The target is the PLAT domain of mouse arachidonate 12-lipoxygenase, 12R-type.

Target sequence: ATYKVKVATGTDFFSGTLDSISLTIVGTQGESHKQRLNHFGRDFATGAVDDYTVQCQQDLGELIIIRLHKEPHSFLAKDPWYCNYVQICAPDCRVYHFPAYQWMDGYETLALREATGK

Starting minibinder sequence: GLSEEEVFLKVRLLMKKIYLGLKRYGAESATPSERREIEETLELVKESGDEELYRLFKEFGEVVLPSDVDMRRVEEYLLRIMKRRDQ

The two are predicted to dock like this:
């Protein structure tokens, strides 16, 4: 099953990151494997809205939670990231919204609840 | 030793740490630990031979160390330094 993912990075100075970001999607019917979000060119630049395609072996049903996993890019120092939101278009064309509007400062996992219509 | 790219990354990450301290956390200026990091990082930039980066980063340090930091000047130096290496 194919999920189309948009990730919006904040627009203020230094909102972007060079650290690695991976995604886990949790639905009523199952949970995806953790998958690195990587496309050609720069990922998670300040002000960017990046598009990704995420493949799952099964349809996850209605989406409930996602997890963003932030991991090191270099040994020098962590690179904080300000995520505005994640949007996911499921195979049935339903669009889910996961607002974040917060920093991920370190190497951590951030869970975001689905908030479509709230 | 660090490569030229690694030196610039260290400068970027240190400026980011200091900027977020000022902007997000209400710091009045760079901390004493950050002052030491600036001095250490300036030596790395000097050793790399990038004289313009050295001058700009030294001037950035001078803006963030006194109390009553002028955030507009901080942002001006950030723009000038970051324009050298598009990320």
């Amino acid at each position: 099953a194919t999920y189309k993912v948009k990730v919006a990075t904040g627009t203020d100075f230094f909102s972007g990151t060079l650290d690695s970001i991976s995604l886990t999607i949790v639905g009523t019917q199952g949970e995806s494997h953790k998958q690195r979000l990587n496309h050609f060119g720069r990922d998670f630049a300040t002000g960017a809205v990046d598009d990704y395609t995420v493949q799952c072996q099964q349809d996850l049903g209605e989406l409930i939670i996602i997890r963003l996993h932030k991991e090191p890019h270099s040994f020098l120092a962590k690179d904080p990231w300000y995520c505005n939101y994640v949007q996911i278009c499921a195979p049935d064309c339903r669009v889910y919204h996961f607002p974040a509007y917060q920093w991920m400062d370190g190497y951590e996992t951030l869970a975001l609840r689905e908030a479509t219509g709230k | 030793g660090l490569s030229e790219e690694e030196v610039f990354l260290k400068v970027r990450l240190l400026m980011k740490k200091i900027y977020l301290g000022l902007k997000r956390y209400g710091a009045e200026s760079a901390t004493p630990s950050e002052r030491r990091e600036i001095e250490e990082t300036l030596e790395l930039v000097k050793e790399s031979g990038d004289e313009e980066l050295y001058r700009l980063f030294k001037e950035f340090g001078e803006v963030v160390l006194p109390s009553d930091v002028d955030m507009r000047r901080v942002e001006e130096y950030l723009l000038r330094i970051m324009k050298r290496r598009d990320q």

All structures here are computed, and the effect of each substitution is inferred from those predictions rather than measured.

Problem 1. Binder Leu79, on helix 4, rests against target Phe13. Does the Leu79Ile variant improve predicted binding over the starting design?

Solution. No, it is neither better nor worse, and the starting design remains the current lead. Ile79 meets the same ring, which suggests that either branched hydrophobic side chain can make this contact.

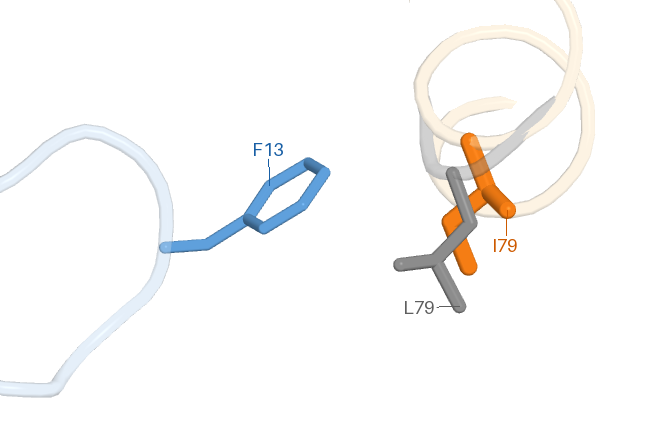
Leu79Ile beside target Phe13, with the old side chain in gray, the new one in orange and the target in blue. Each close-up shows one of several predicted models, with close polar atoms joined by dashes; the discussion ignores those that don't recur across predictions.

Problem 2. Binder Lys10, on helix 1, only grazes target Leu76. If the binder carried Lys10Met, would its modelled binding get stronger?

Solution. No, it would stay about the same, so Lys10 is retained. Methionine does settle against target Leu76, but an extra nonpolar contact from this position apparently adds little.

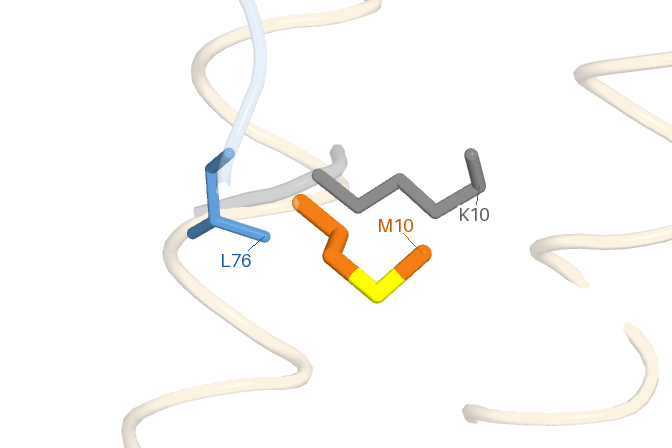
Lys10Met beside target Leu76.

Problem 3. Binder Lys16, on helix 1, hydrogen-bonds to the backbone of target Phe14, Gly16 and Pro80, lies against Phe14 and Pro80, and forms a salt bridge with target Asp79. Would Lys16Phe be expected to bind any differently from the current lead?

Solution. Yes, far more weakly, and it is discarded. The variant cannot be placed reliably on the target, so its contacts are unknown. A phenyl ring has neither a charge nor a hydrogen-bond donor, and losing the lysine's polar network is the likely cause.

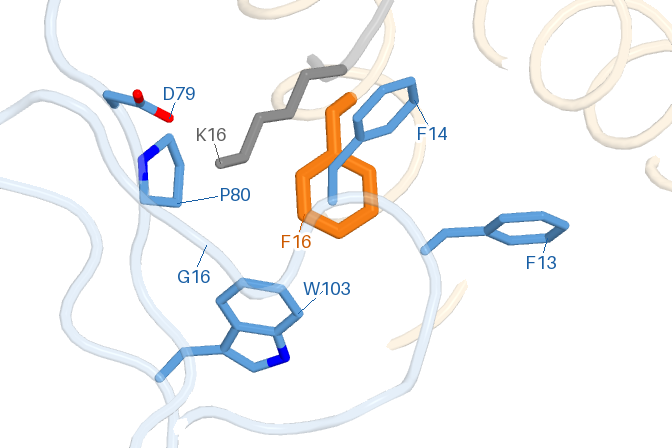
Lys16Phe among target Phe14, Gly16, Asp79 and Pro80.

Problem 4. Binder Leu20, on helix 1, sits against target Pro80 and Trp103. True or false: Leu20Ile weakens predicted binding.

Solution. True, it becomes weaker, and Leu20 stays. Ile20 touches the same partners, so the contacts alone do not explain the loss. Isoleucine branches closer to the backbone, which may suit the helix or this surface less well.

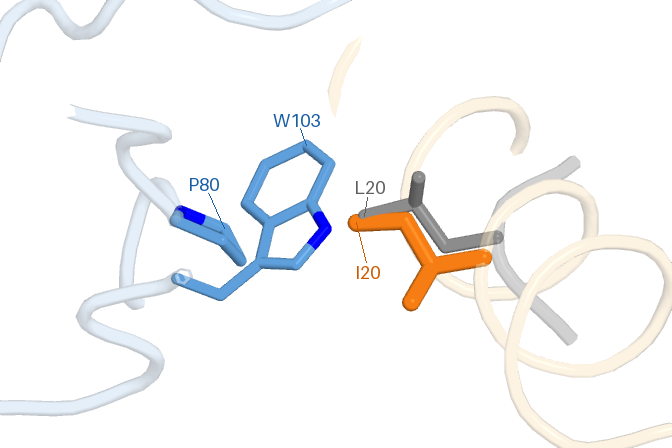
Leu20Ile beside target Pro80 and Trp103.

Problem 5. Binder Arg24, on helix 1, lies against target Trp103 and forms a salt bridge with target Asp105. Does Arg24Met represent an improvement in computed binding?

Solution. No, it is about level with the current lead, which stands. Met24 loses the salt bridge and only brushes the tryptophan. The arginine's contacts therefore seem dispensable, perhaps because water competes for the charged groups.

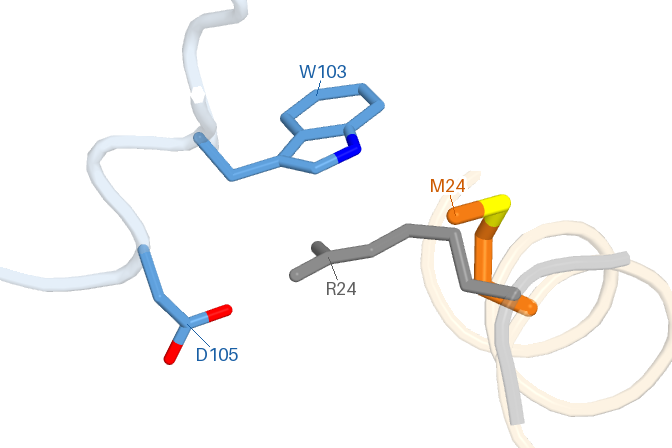
Arg24Met beside target Trp103 and Asp105.

Problem 6. Binder Glu75, on helix 4, touches target Phe13. If the binder carried Glu75Lys, would its predicted binding strengthen?

Solution. No, it would stay much the same, and the substitution is not kept. Lys75 has no consistent partner on the target, while binder Leu2 gains contact with target Phe75 and binder Leu78 with target Phe13. The tolerated reversal suggests that charge matters little here.

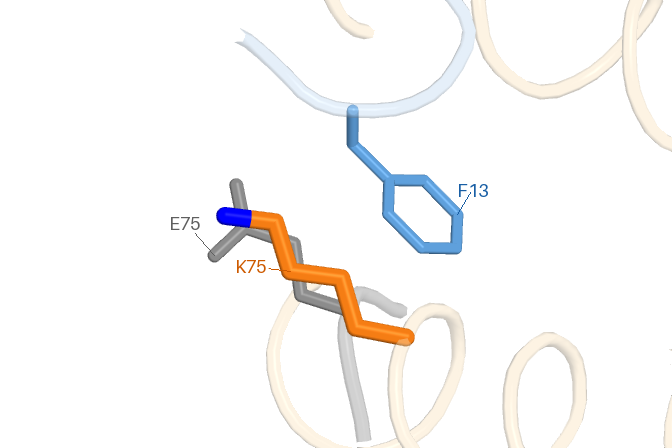
Glu75Lys shown with target Phe13.

Problem 7. Binder Arg12, on helix 1, contacts target Leu18 and forms a salt bridge with target Asp79, but also lies near the positive charge of target Arg42. Would Arg12Gln be expected to bind any differently?

Solution. No, essentially no differently, so the current lead is unchanged. Gln12 makes only glancing contact with target Phe14. Relief from charge repulsion may roughly offset the loss of the arginine's favorable contacts.

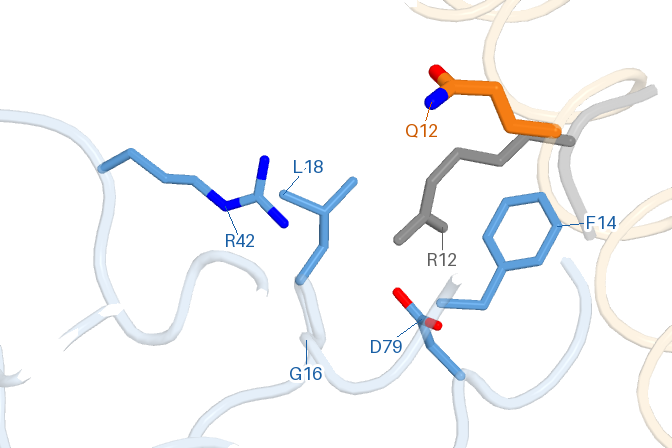
Arg12Gln among target Phe14, Leu18, Arg42 and Asp79.

Problem 8. Binder Leu13, on helix 1, rests on target Ala77 and Asp79. True or false: Leu13Ile weakens modelled binding.

Solution. False; it hardly shifts, and Leu13 stays. Ile13 still touches target Asp79 and trades Ala77 for Leu76, while binder Glu6 picks up target Phe75. A hydrophobic side chain of the same size seems to cover this loop about equally well.

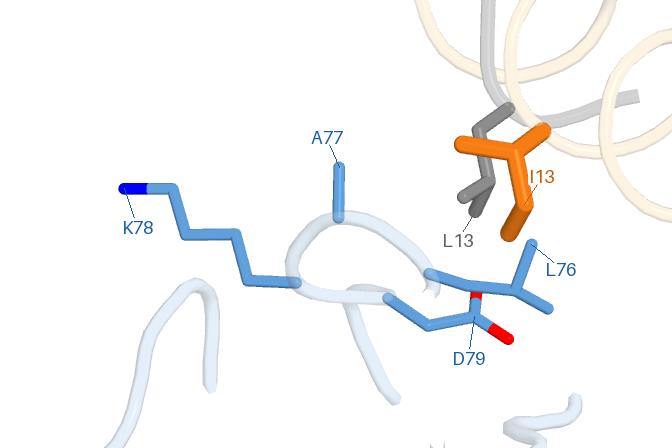
Leu13Ile beside target Leu76, Ala77 and Asp79.

Problem 9. Binder Leu78, on helix 4, leans on target Phe14. Does the Leu78Ala variant improve predicted binding?

Solution. Yes, it is an improvement and becomes the current lead. Although smaller, Ala78 touches both Phe13 and Phe14 of the target. A methyl group may let these rings settle closer to helix 4, and alanine's strong preference for helices could also help.

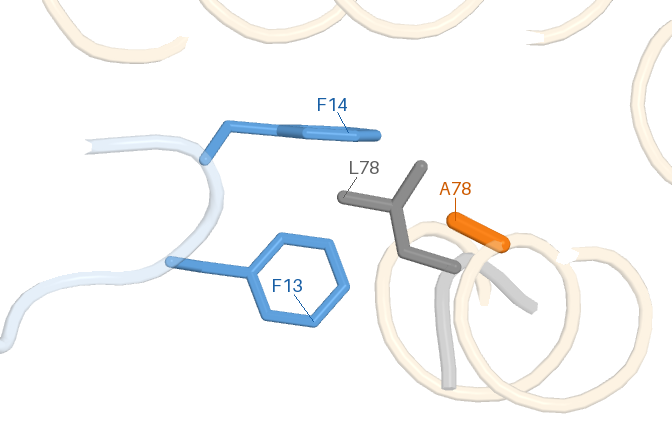
Leu78Ala beside target Phe13 and Phe14.

Problem 10. In the current lead, binder Arg12 still touches target Leu18, pairs with target Asp79 and sits near target Arg42. If the binder carried Arg12Tyr, would its computed binding get stronger?

Solution. Yes, it would, and the current lead now carries both Leu78Ala and Arg12Tyr. Tyr12 lies against target Phe14 and Leu18. Glutamine also removed the charge, though before Leu78Ala, and brought no gain, so the benefit probably depends on the aromatic ring covering this hydrophobic patch.

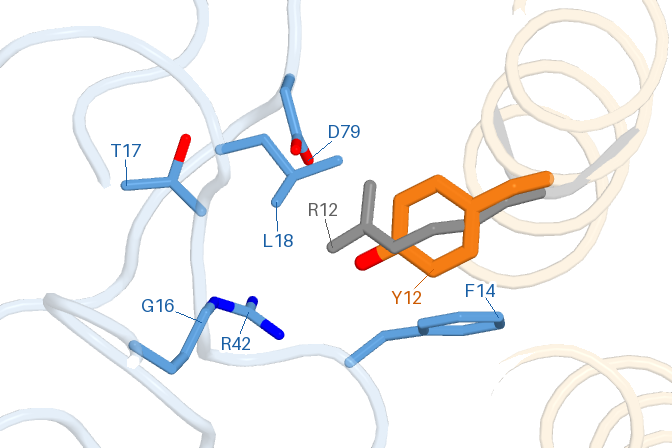
Arg12Tyr among target Phe14, Leu18, Arg42 and Asp79.

Problem 11. Binder Leu13 now contacts target Leu76, Ala77 and Asp79. Would Leu13Arg be predicted to bind any differently from the current lead?

Solution. Yes, more weakly, so Leu13 is retained. Arg13 touches target Leu76 and Asp79 and hydrogen-bonds to the backbone of target Ala77, but forms no salt bridge. Elsewhere, binder Met82 loses contact with target Phe14. Since isoleucine was tolerated, the site probably prefers a compact nonpolar group to a long charged one.

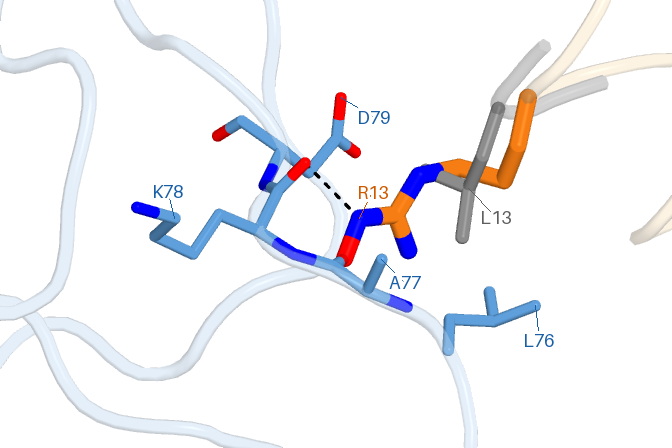
Leu13Arg beside target Leu76, Ala77 and Asp79.

Problem 12. Binder Leu9, on helix 1, sits against target Leu76. True or false: Leu9Ala weakens predicted binding.

Solution. True, and by a large margin, so Leu9 stays. Ala9 scarcely reaches target Leu76. The pairing of the two leucines likely anchors this end of the helix, showing that a residue with few partners can still matter greatly.

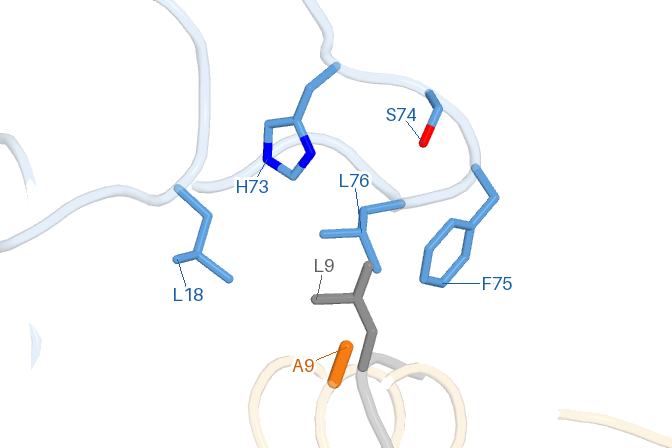
Leu9Ala shown with target Leu18, Phe75 and Leu76.

Problem 13. Binder Lys16 retains its hydrogen bonds to the backbone of target Phe14, Gly16 and Pro80 and its salt bridge with target Asp79. Does Lys16Ser represent an improvement in modelled binding?

Solution. No, it is a large regression and is discarded. Ser16 keeps only a contact with target Phe14. Binder Met15 gains contact with that residue too, but binder Glu6 loses target Phe75 and binder Ala78 loses target Phe13. Serine is polar, yet presumably too short to reach the backbone groups, and it has no charge to offer the aspartate.

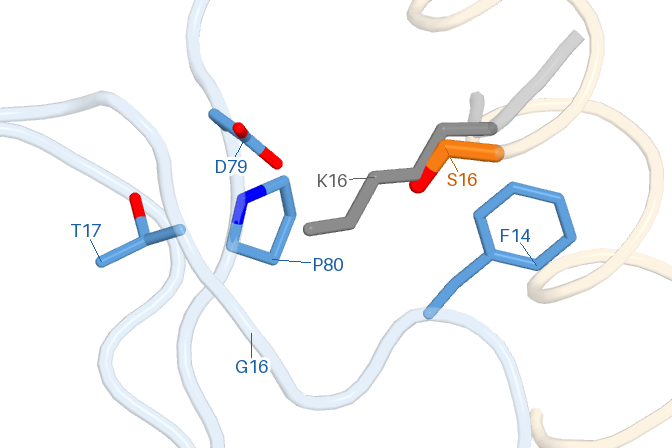
Lys16Ser among target Phe14, Gly16, Asp79 and Pro80.

Problem 14. Binder Glu75 still rests against target Phe13. If the binder carried Glu75Gln, would it be expected to bind more strongly?

Solution. No, predicted binding would stay about the same, and the current lead stands. Gln75 preserves the contact with the ring. Negative, positive and neutral side chains have now fared alike, suggesting that this position contributes little.

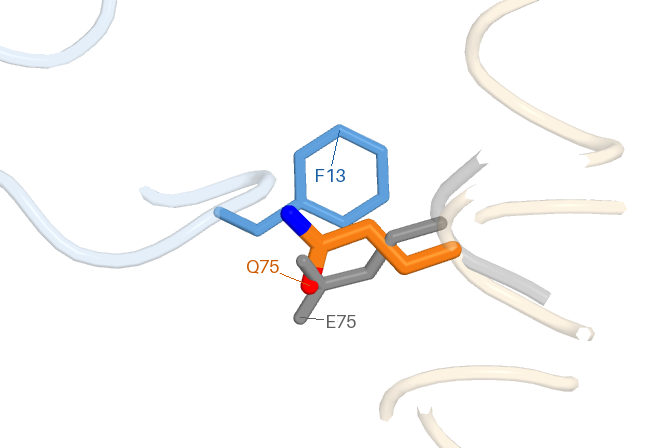
Glu75Gln beside target Phe13.

Problem 15. Binder Tyr19, on helix 1, lies against target Phe13 and Phe14. Would Tyr19Trp be predicted to bind any differently?

Solution. Yes, more weakly, so Tyr19 is kept. Trp19 touches both phenylalanines and also reaches target Asp12 and Trp103, so the contacts do not account for the decline. The bulkier ring may fit awkwardly even while touching more of the target.

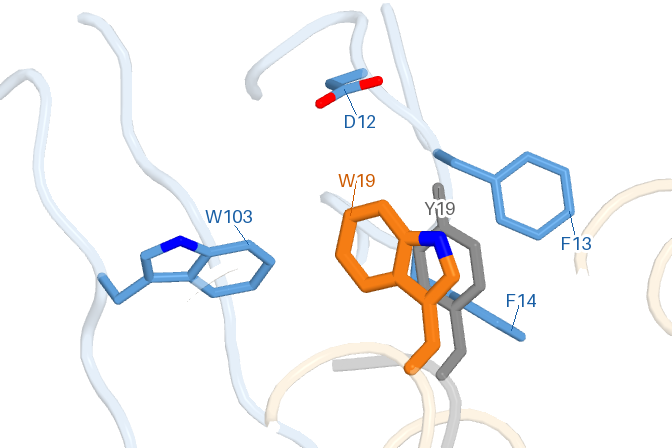
Tyr19Trp among target Asp12, Phe13, Phe14 and Trp103.

Problem 16. Binder Lys23, on helix 1, forms a salt bridge with target Asp12. True or false: Lys23Arg weakens computed binding.

Solution. False; it barely moves, and the current lead is unchanged. Arg23 keeps the positive charge but makes no stable contact with the target. As at binder position 24, the salt bridge appears to be worth little.

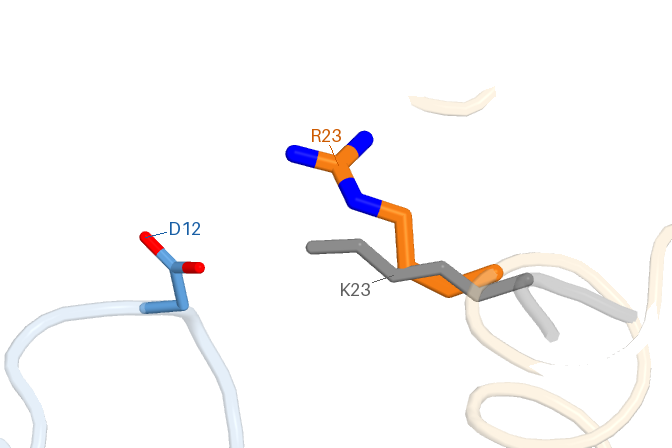
Lys23Arg shown with target Asp12.

Problem 17. Besides making its hydrogen bonds and salt bridge, binder Lys16 presses against target Phe14, Asp79 and Pro80. Does the Lys16Leu variant improve predicted binding?

Solution. No, it is far worse, and Lys16 stays. Leu16 still touches target Phe14 and Pro80, but the polar bonds vanish and the binder shifts on the target. Binder Leu9 loses target Leu76, binder Tyr12 loses target Leu18, and binder Glu6 moves from target Phe75 to Leu76. Binder Met15 now meets target Phe14, and binder Tyr19 hydrogen-bonds to target Asp12. With aromatic, small polar and aliphatic replacements all faring badly, the lysine's ammonium group probably holds the interface in register.

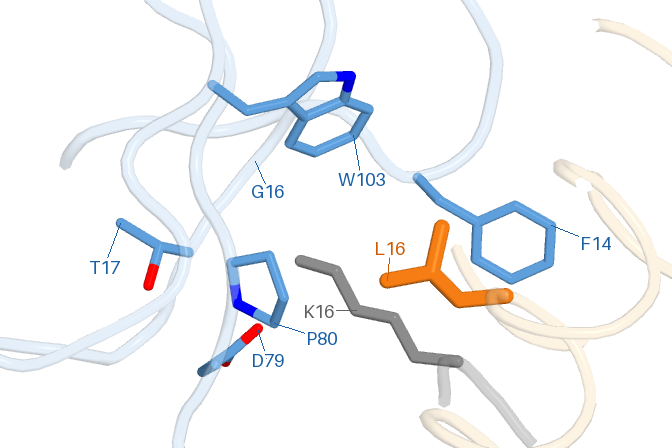
Lys16Leu among target Phe14, Gly16, Asp79 and Pro80.

The best design overall carries Arg12Tyr and Leu78Ala. Its interface is modelled with confidence, and it is predicted to bind far better than the starting design.

Final sequence: GLSEEEVFLKVYLLMKKIYLGLKRYGAESATPSERREIEETLELVKESGDEELYRLFKEFGEVVLPSDVDMRRVEEYALRIMKRRDQ

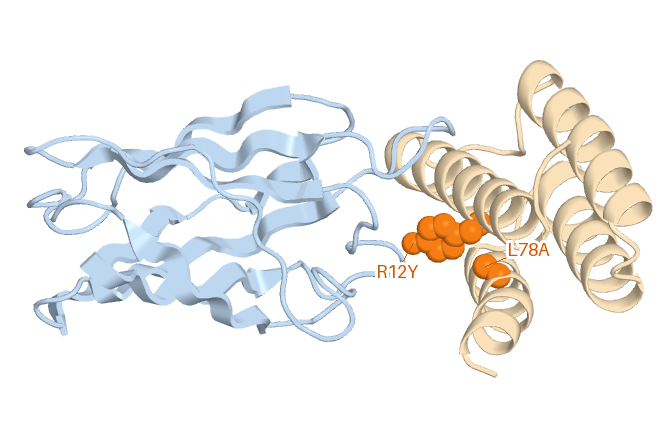
The final complex, with the target in pale blue, the binder in pale orange, and the side chains from Arg12Tyr and Leu78Ala as orange spheres.

The predictions favor a binder that presents one lysine, flanked by hydrophobic side chains, to the target's loops. That residue is Lys16 on helix 1, with the reach and charge to engage target Asp79 and the backbone of target Phe14, Gly16 and Pro80. The other apparent anchor is binder Leu9, which needs enough nonpolar bulk to meet target Leu76.

Around these, the predictions favor tyrosine at binder position 12 over target Phe14 and Leu18, leucine or isoleucine at 13 against the loop bearing target Asp79, and leucine at 20 against target Pro80 and Trp103. Target Phe13 and Phe14 are best served, among the residues tried, by tyrosine at binder position 19 and a small alanine at 78. Binder positions 10, 23, 24, 75 and 79 tolerate the substitutions tested but gain nothing from them.

The changes to avoid, by these predictions, are above all replacing binder Lys16 or trimming Leu9 to alanine, followed by arginine at 13, tryptophan at 19 and isoleucine at 20. On this surface, how well a side chain fits appears to matter more than how many target residues it touches.